The starting design is a 90-residue helical minibinder that lays its first and third helices across the strands and loops of its target, a cupin type-2 domain-containing protein. All structures, and the effect of every change, are inferred by computation rather than measured.

Target sequence: MSFIDTEKLEKEMFKGAKARFVHSENMTLSLWRFEAGAELPAHSHPHEQMTKLLSGVFELTVGDEVKVMTLSDVAMIPSGVEHKGRAISDCEMLDVFYPVREDYR

Starting design: NFLKNKTPDEIQRIAASAFAARVGKLKRAKSRKRKKELLDSDERWVKEQKKQYSKNFKEKIISEEAYEKLQRIFKLMDDIIKDRYKAYGF

Predicted structure:
Amino acid sequence: MSFIDTEKLEKEMFKGAKARFVHSENMTLSLWRFEAGAELPAHSHPHEQMTKLLSGVFELTVGDEVKVMTLSDVAMIPSGVEHKGRAISDCEMLDVFYPVREDYR
Amino acid sequence: NFLKNKTPDEIQRIAASAFAARVGKLKRAKSRKRKKELLDSDERWVKEQKKQYSKNFKEKIISEEAYEKLQRIFKLMDDIIKDRYKAYGF
Repeated sequence: MSFIDTEKLEKEMFKGAKARFVHSENMTLSLWRFEAGAELPAHSHPHEQMTKLLSGVFELTVGDEVKVMTLSDVAMIPSGVEHKGRAISDCEMLDVFYPVREDYR
Repeated sequence: NFLKNKTPDEIQRIAASAFAARVGKLKRAKSRKRKKELLDSDERWVKEQKKQYSKNFKEKIISEEAYEKLQRIFKLMDDIIKDRYKAYGF
């Protein structure tokens, strides 16, 4: 099936953060909603990740680098690199992972 | 008043975006002296923003929903500024 309806996929992941996950054979895409004030705890994973801010303002820390992202920014998170974040406003974000995040299934 | 016809979502974006632009200038500053000047200015700016939005709430220009969101945002602004002071060794 080439088309995935994501409307009913949303789950609360932690306080102030909800996500939807779509998996292909090799990649995972996640669509996040953050409430203003939500904090993404520091974590790492072997999957490399790209993160695109779709709406709002979000502070992201990747390793030793910190940036208050705007809509012009894409973050590149290499495999194994610790990252964390803070939603300065209500935010929507798109994450892409390679390889597939089996842990999100 | 500029905020009178703004939704809670528009109001939070205005405040957060203004802050993001200021922190962007701080990140691009090349000298320790310039970073200190900008950071001190950002601290004063946040205090003034809190006063202005509190006034707007008391005058019913912005809703309780908008003001509650702003209070969470202001806490993060304070935390971000404190983190930057620490990171730059001030």

The binder's Ala16, Val23, Ile73 and Ile80 cover a nonpolar patch formed by the target's Val57, Val68 and Ile88. Around it, binder Lys69, Asp83 and Arg84 form salt bridges with target Asp90, Arg86 and Glu59, respectively. Each round alters the best design so far, called the incumbent.

## Round 1: Ala20 and Leu76

A20R+L76K appears highly detrimental to predicted binding, and the starting design stays. Binder Ala20 grazes target Val57, Val68 and Thr70, while binder Leu76 rests against target Gly37 and Arg86. The variant cannot be placed reliably. Positive charges beside a nonpolar patch and an arginine could both be costly, but their effects cannot be separated.

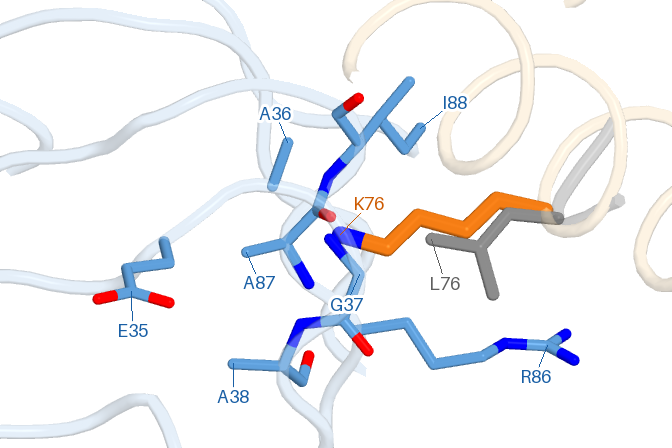
L76K laid onto the earlier pose, with the old side chain gray, the new one orange and target residues, including Gly37, Arg86 and Ile88, blue. Only one of the repeated predictions is pictured each time, with dashes for its possible hydrogen bonds; the text counts only contacts that most of the models share.

## Round 2: Ala20

A20L in the binder is expected to lower affinity for the target, and is set aside. Alanine's light contact with target Val57, Val68 and Thr70 might suggest a cavity to fill, yet with leucine no dependable arrangement emerges. The space may admit only a small residue.

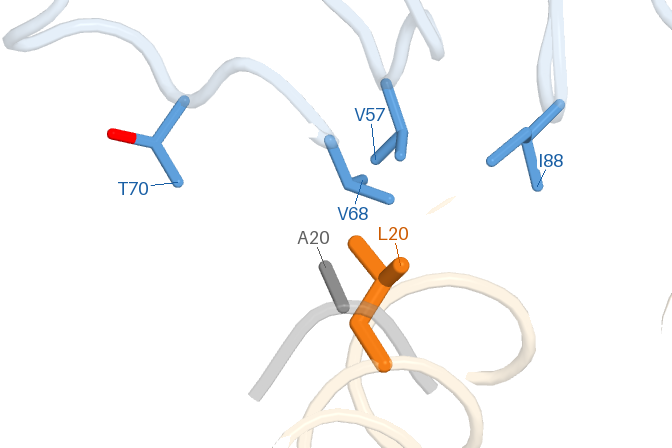
A20L beside target Val57, Val68, Thr70 and Ile88.

## Round 3: Ile73

Introducing I73F is predicted to lower binding to the target, so the incumbent stands. Binder Ile73 sits against target Ala36 and Ile88, whereas the phenylalanine variant's placement is uncertain. A rigid ring is probably too bulky to lie against these loops.

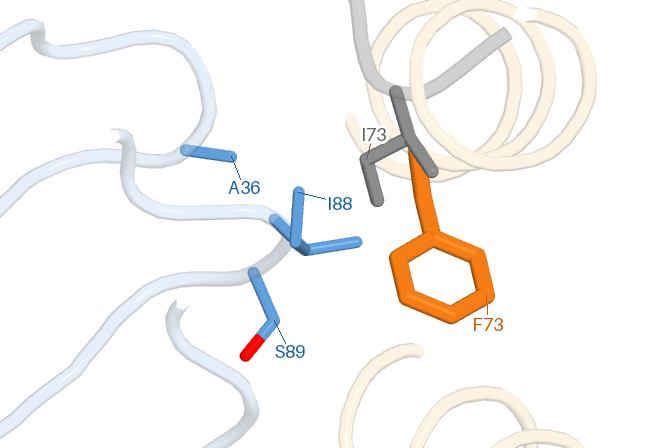
I73F beside target Ala36, Ile88 and Ser89.

## Round 4: Asp83

D83N appears detrimental to modelled binding and is dropped. Binder Asp83 forms a salt bridge with target Arg86, and with asparagine the complex is poorly defined. Because the amide keeps nearly the same shape, the lost charge is the likely cause.

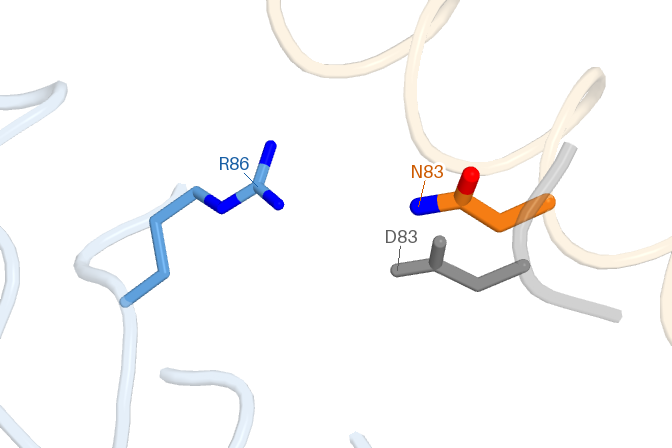
D83N opposite target Arg86.

## Round 5: Leu76

L76V in the binder is expected to raise affinity greatly, and the variant becomes the incumbent. Leucine lies against target Gly37 and Arg86, while valine meets Arg86 and Ile88. Binder Phe19 also gains contact with target Ile88. The shorter side chain plausibly lets both helices settle around this nonpolar residue.

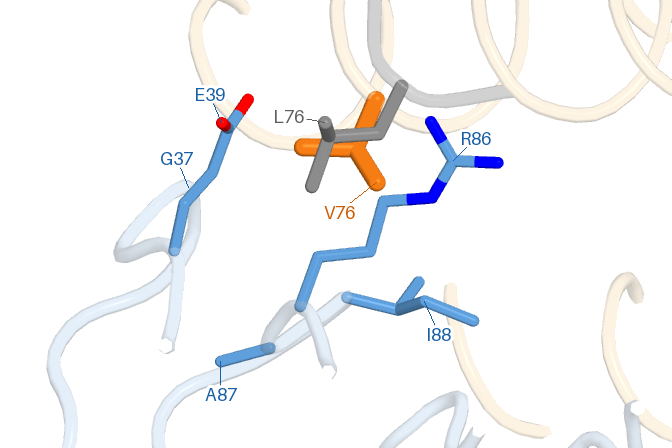
L76V among target Gly37, Arg86 and Ile88.

## Round 6: Asp79 and Arg84

Introducing D79E+R84Q is predicted to lower binding, and neither change is kept. Binder Asp79 only brushes target Arg86; glutamate forms a salt bridge with it but approaches the like charge of target Glu39. Glutamine gives up binder Arg84's bridge to target Glu59 and its packing against Val66. Binder Lys27 also loses contact with target Lys67. The new bridge apparently cannot cover these combined costs.

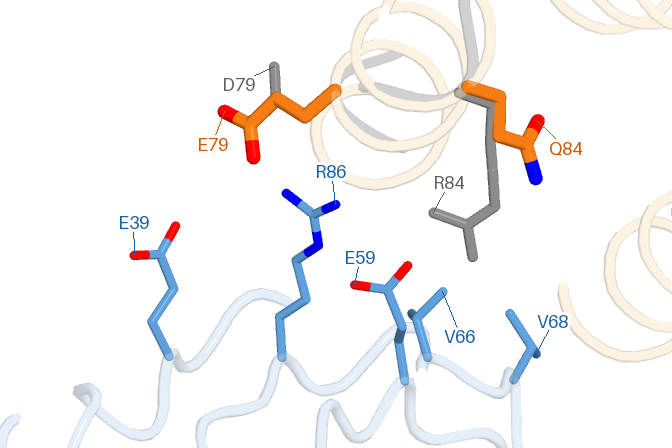
D79E+R84Q with target Glu39, Glu59, Val66 and Arg86.

## Round 7: Arg84

R84H appears strongly detrimental to computed binding, so arginine remains. Histidine makes no lasting contact where arginine reaches target Glu59 and Val66, and binder Lys27 again parts from target Lys67. Shorter and mostly uncharged, histidine is presumably unable to replace the salt bridge.

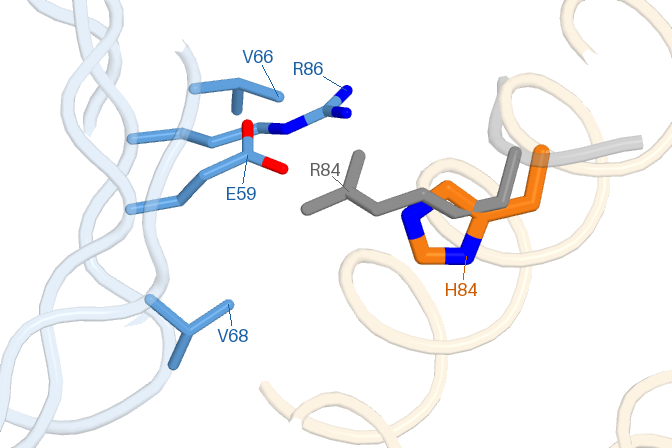
R84H near target Glu59, Val66 and Arg86.

## Round 8: Asp9 and Arg13

D9K+R13D in the binder is expected to raise affinity, and both changes enter the incumbent. Binder Asp9 lies near the like charge of target Asp90, whereas lysine hydrogen-bonds to that residue's backbone and to target Ser55. Binder position 13 makes only glancing contact before and after, and binder Ile73 gains contact with target Ser89. Relief of repulsion at position 9 is a reasonable explanation, although the pair does not isolate it.

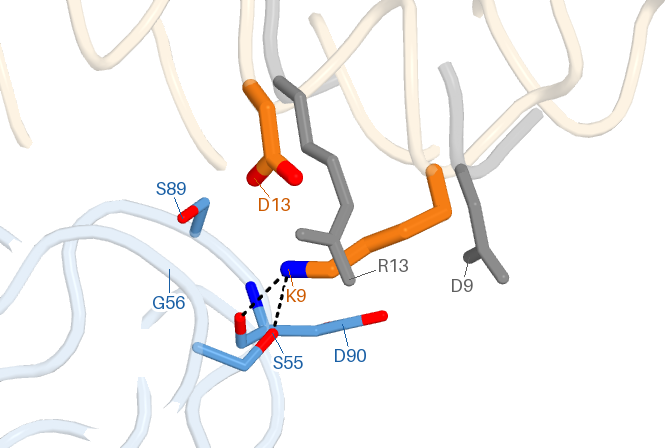
D9K+R13D beside target Ser55, Gly56, Ser89 and Asp90.

## Round 9: Ser17

Introducing S17W is predicted to leave binding essentially intact, and serine is retained. Binder Ser17 skims target Val57, while tryptophan lies against target Thr70 and Leu71. The added contact brings no evident benefit, perhaps because it is peripheral.

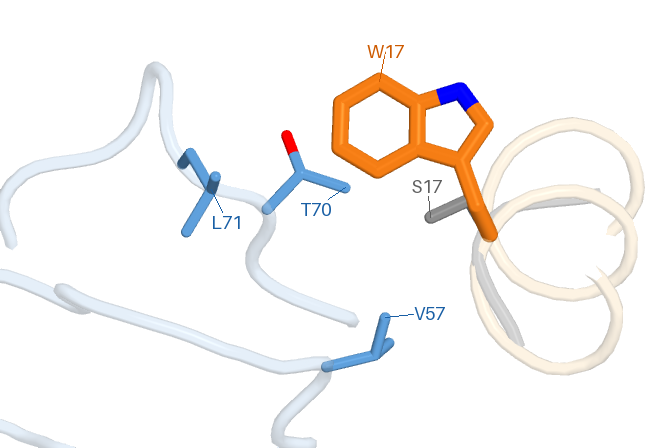
S17W near target Val57, Thr70 and Leu71.

## Round 10: Ala16

A16K appears severely detrimental to predicted binding and is discarded. The methyl group of binder Ala16 sits directly on target Val57, and the lysine variant finds no convincing fit. A long, charged side chain probably has neither room nor enough water in this nonpolar spot.

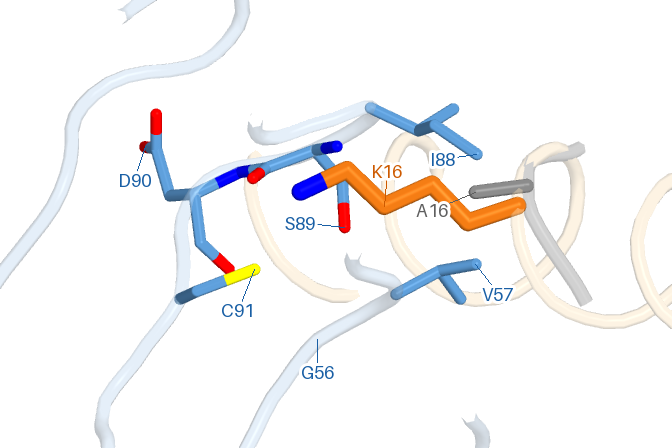
A16K laid onto the earlier pose, near target Val57, Ile88 and Asp90.

## Round 11: Asp13

D13I in the binder is expected to leave affinity about the same, so aspartate stays. Isoleucine packs against target Gly56, where aspartate only grazes Gly56 and Ser89. This tolerance suggests that a negative charge at binder position 13 is dispensable.

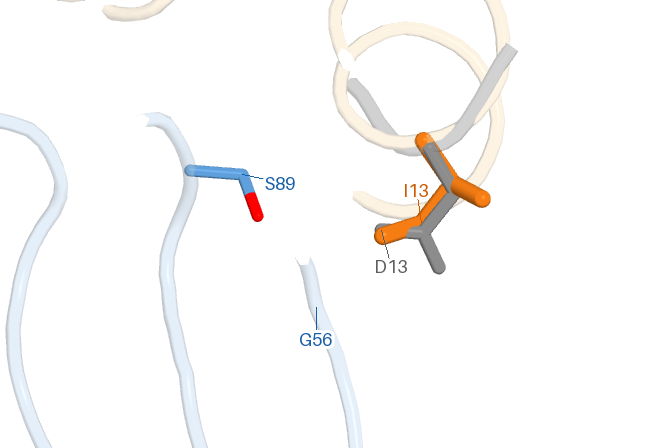
D13I beside target Gly56 and Ser89.

## Round 12: Arg84

Introducing R84V is predicted to lower binding, and the incumbent holds. Valine keeps neither the salt bridge to target Glu59 nor the contact with Val66. Like glutamine and histidine, it lacks arginine's combination of reach and charge, which seems to outweigh any repulsion from nearby target Arg86.

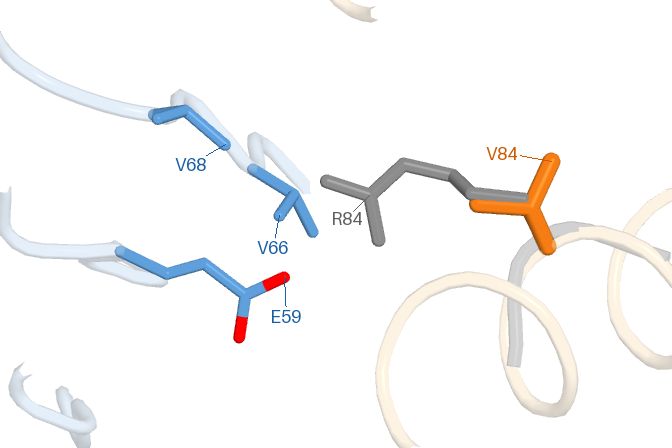
R84V opposite target Glu59, Val66 and Val68.

## Round 13: Val76

V76L appears highly detrimental to modelled binding, and valine is kept. Leucine touches target Ile88 but trades Arg86 for Gly37. Binder Phe19 loses its contact with target Ile88, though binder Asp13 gains a hydrogen bond to target Ser89. The result mirrors round 5 and supports the idea that leucine hinders its neighbours' packing.

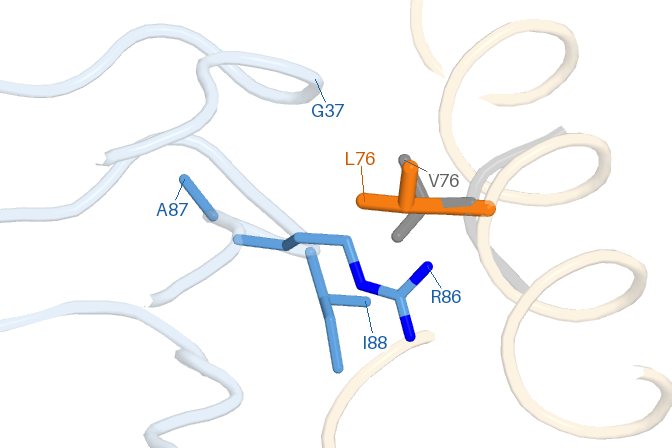
V76L among target Gly37, Arg86 and Ile88.

## Round 14: Lys9 and Lys27

K9Q+K27Q in the binder is expected to lower affinity, so both lysines stay. At binder position 9, glutamine loses the hydrogen bonds to target Ser55 and Asp90. At position 27, it keeps the bond to the backbone of target Val66 but forfeits a salt bridge with Glu65. Either loss, or both, could account for the decline.

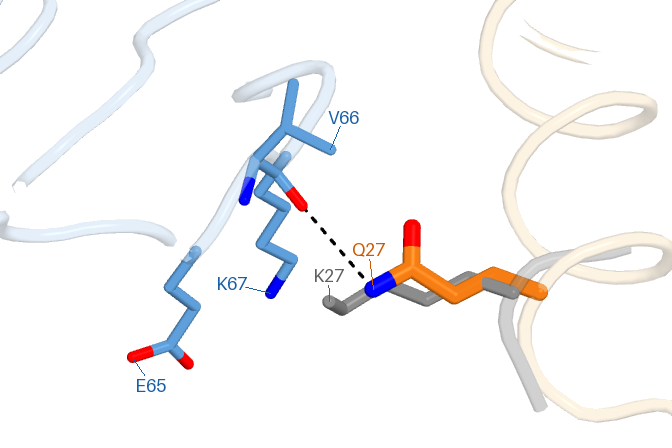
K27Q beside target Glu65, Val66 and Lys67.

## Round 15: Ile73

Introducing I73S is predicted to raise binding, giving a new incumbent. Isoleucine's packing against target Ile88 and Ser89 gives way to a hydrogen bond with the Ile88 backbone. Binder Lys9 now packs against target Asp90, binder Gln12 shifts its packing from Asp90 to Ser89, and binder Asp13 hydrogen-bonds to Ser89. Together with the phenylalanine result, this suggests that the target loop suits a small polar partner.

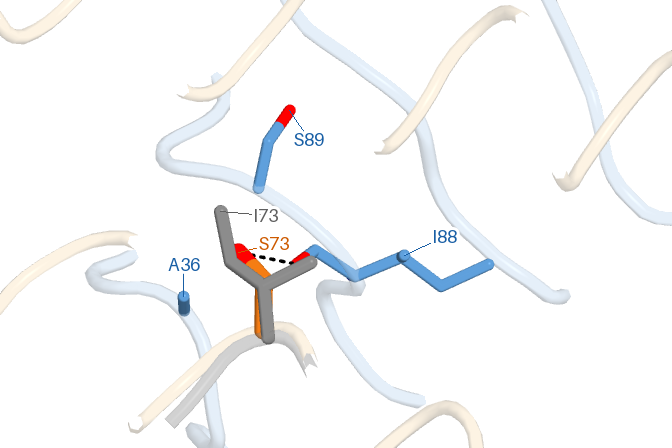
I73S beside target Ala36, Ile88 and Ser89.

## Round 16: Ile80

I80V appears inconsequential for computed binding and is not adopted. Binder Ile80 rests on target Glu59, Arg86 and Ile88, which valine, one carbon smaller, scarcely reaches. The contacts do not explain why this loss is tolerated.

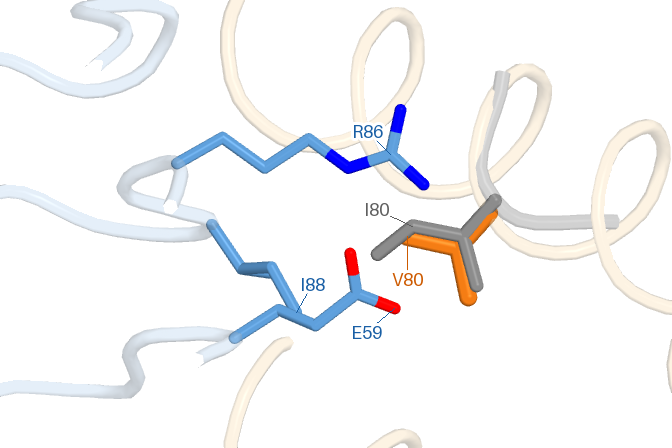
I80V facing target Glu59, Arg86 and Ile88.

## Round 17: Ser17

S17L in the binder is expected to leave affinity largely intact, and the incumbent is unchanged. Leucine covers target Val57 and Thr70, where serine only brushes Val57, and binder Ala20 gains contact with target Val68. Binder Lys27, however, loses its bridge to target Glu65, so gains and losses may cancel.

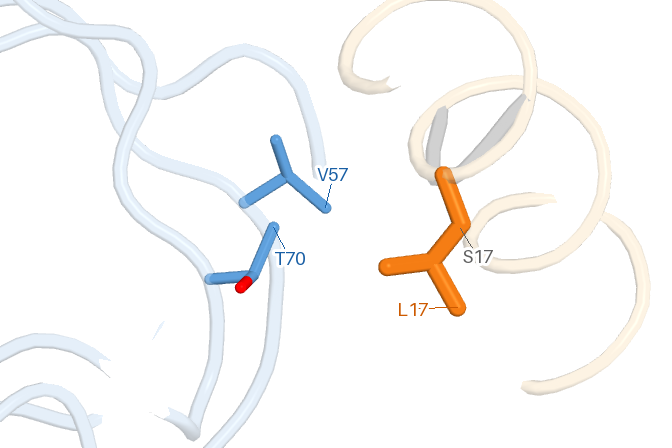
S17L near target Val57 and Thr70.

## Round 18: Ser41

Introducing S41G is predicted to leave binding much as it is, and the change is not carried forward. Position 41 lies on the binder's second helix, where neither serine nor glycine makes persistent contact with the target.

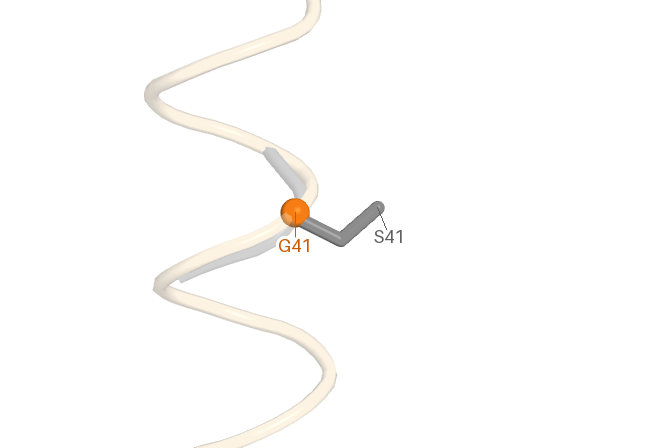
S41G, with no target residue close enough to be drawn.

## Round 19: Ser17

S17M appears inconsequential for predicted binding, so serine remains. Like leucine, methionine turns a slight touch on target Val57 into packing against Val57 and Thr70. With tryptophan also neutral, extra nonpolar contact here seems to add little.

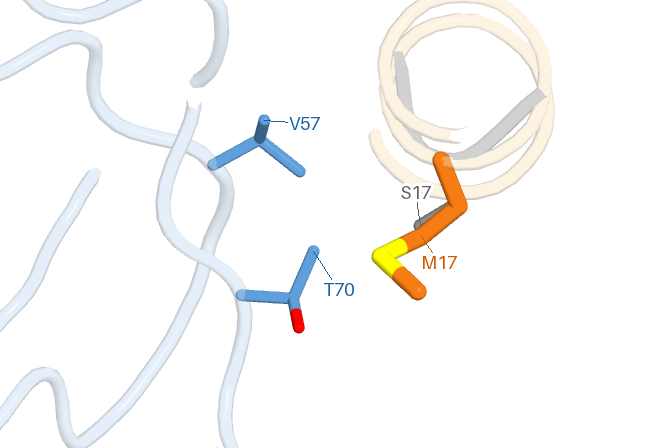
S17M near target Val57 and Thr70.

## The resulting interface

The best design is the incumbent from round 15. It carries D9K+R13D+I73S+L76V and is predicted to bind far better than the starting design, with a confidently modelled interface.

Final design: NFLKNKTPKEIQDIAASAFAARVGKLKRAKSRKRKKELLDSDERWVKEQKKQYSKNFKEKIISEEAYEKLQRSFKVMDDIIKDRYKAYGF

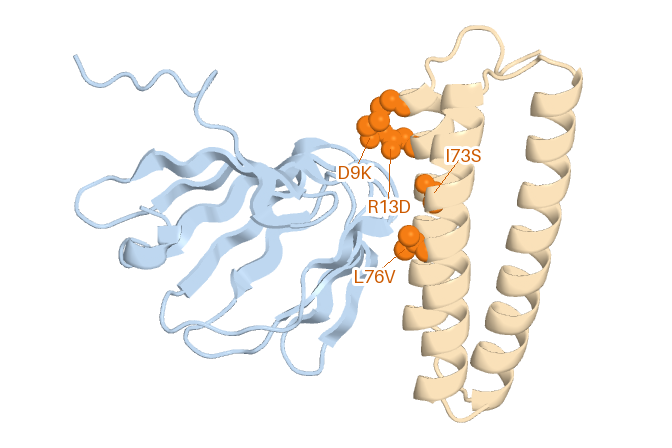
The whole final complex, with the target pale blue, the binder pale orange and the side chains of D9K+R13D+I73S+L76V as orange spheres.

Against this target, the predictions favor a close nonpolar fit around its Val57, Val68 and Ile88. Binder Ala16 and Val23 meet the two valines, while Phe19, Val76, Met77 and Ile80 surround the isoleucine. Compact side chains do best at several positions: alanine at 16 and 20, valine rather than leucine at 76, and at 73 a serine that can bond to the target backbone.

Around this core, they favor complementary charges. Binder position 83 calls for an acid facing target Arg86, and position 84 for a long, positive side chain reaching target Glu59. Binder Lys9 and Lys27 suit the surroundings of target Asp90 and Glu65, though that evidence comes from paired changes. Binder Gln12 and Lys69 also engage target Asp90, but are not varied.

The predictions argue against adding bulk or charge to the core and against removing the salt bridges at binder positions 83 and 84. The single changes tried at positions 13, 17, 41 and 80 are tolerated, but offer no expected gain in affinity.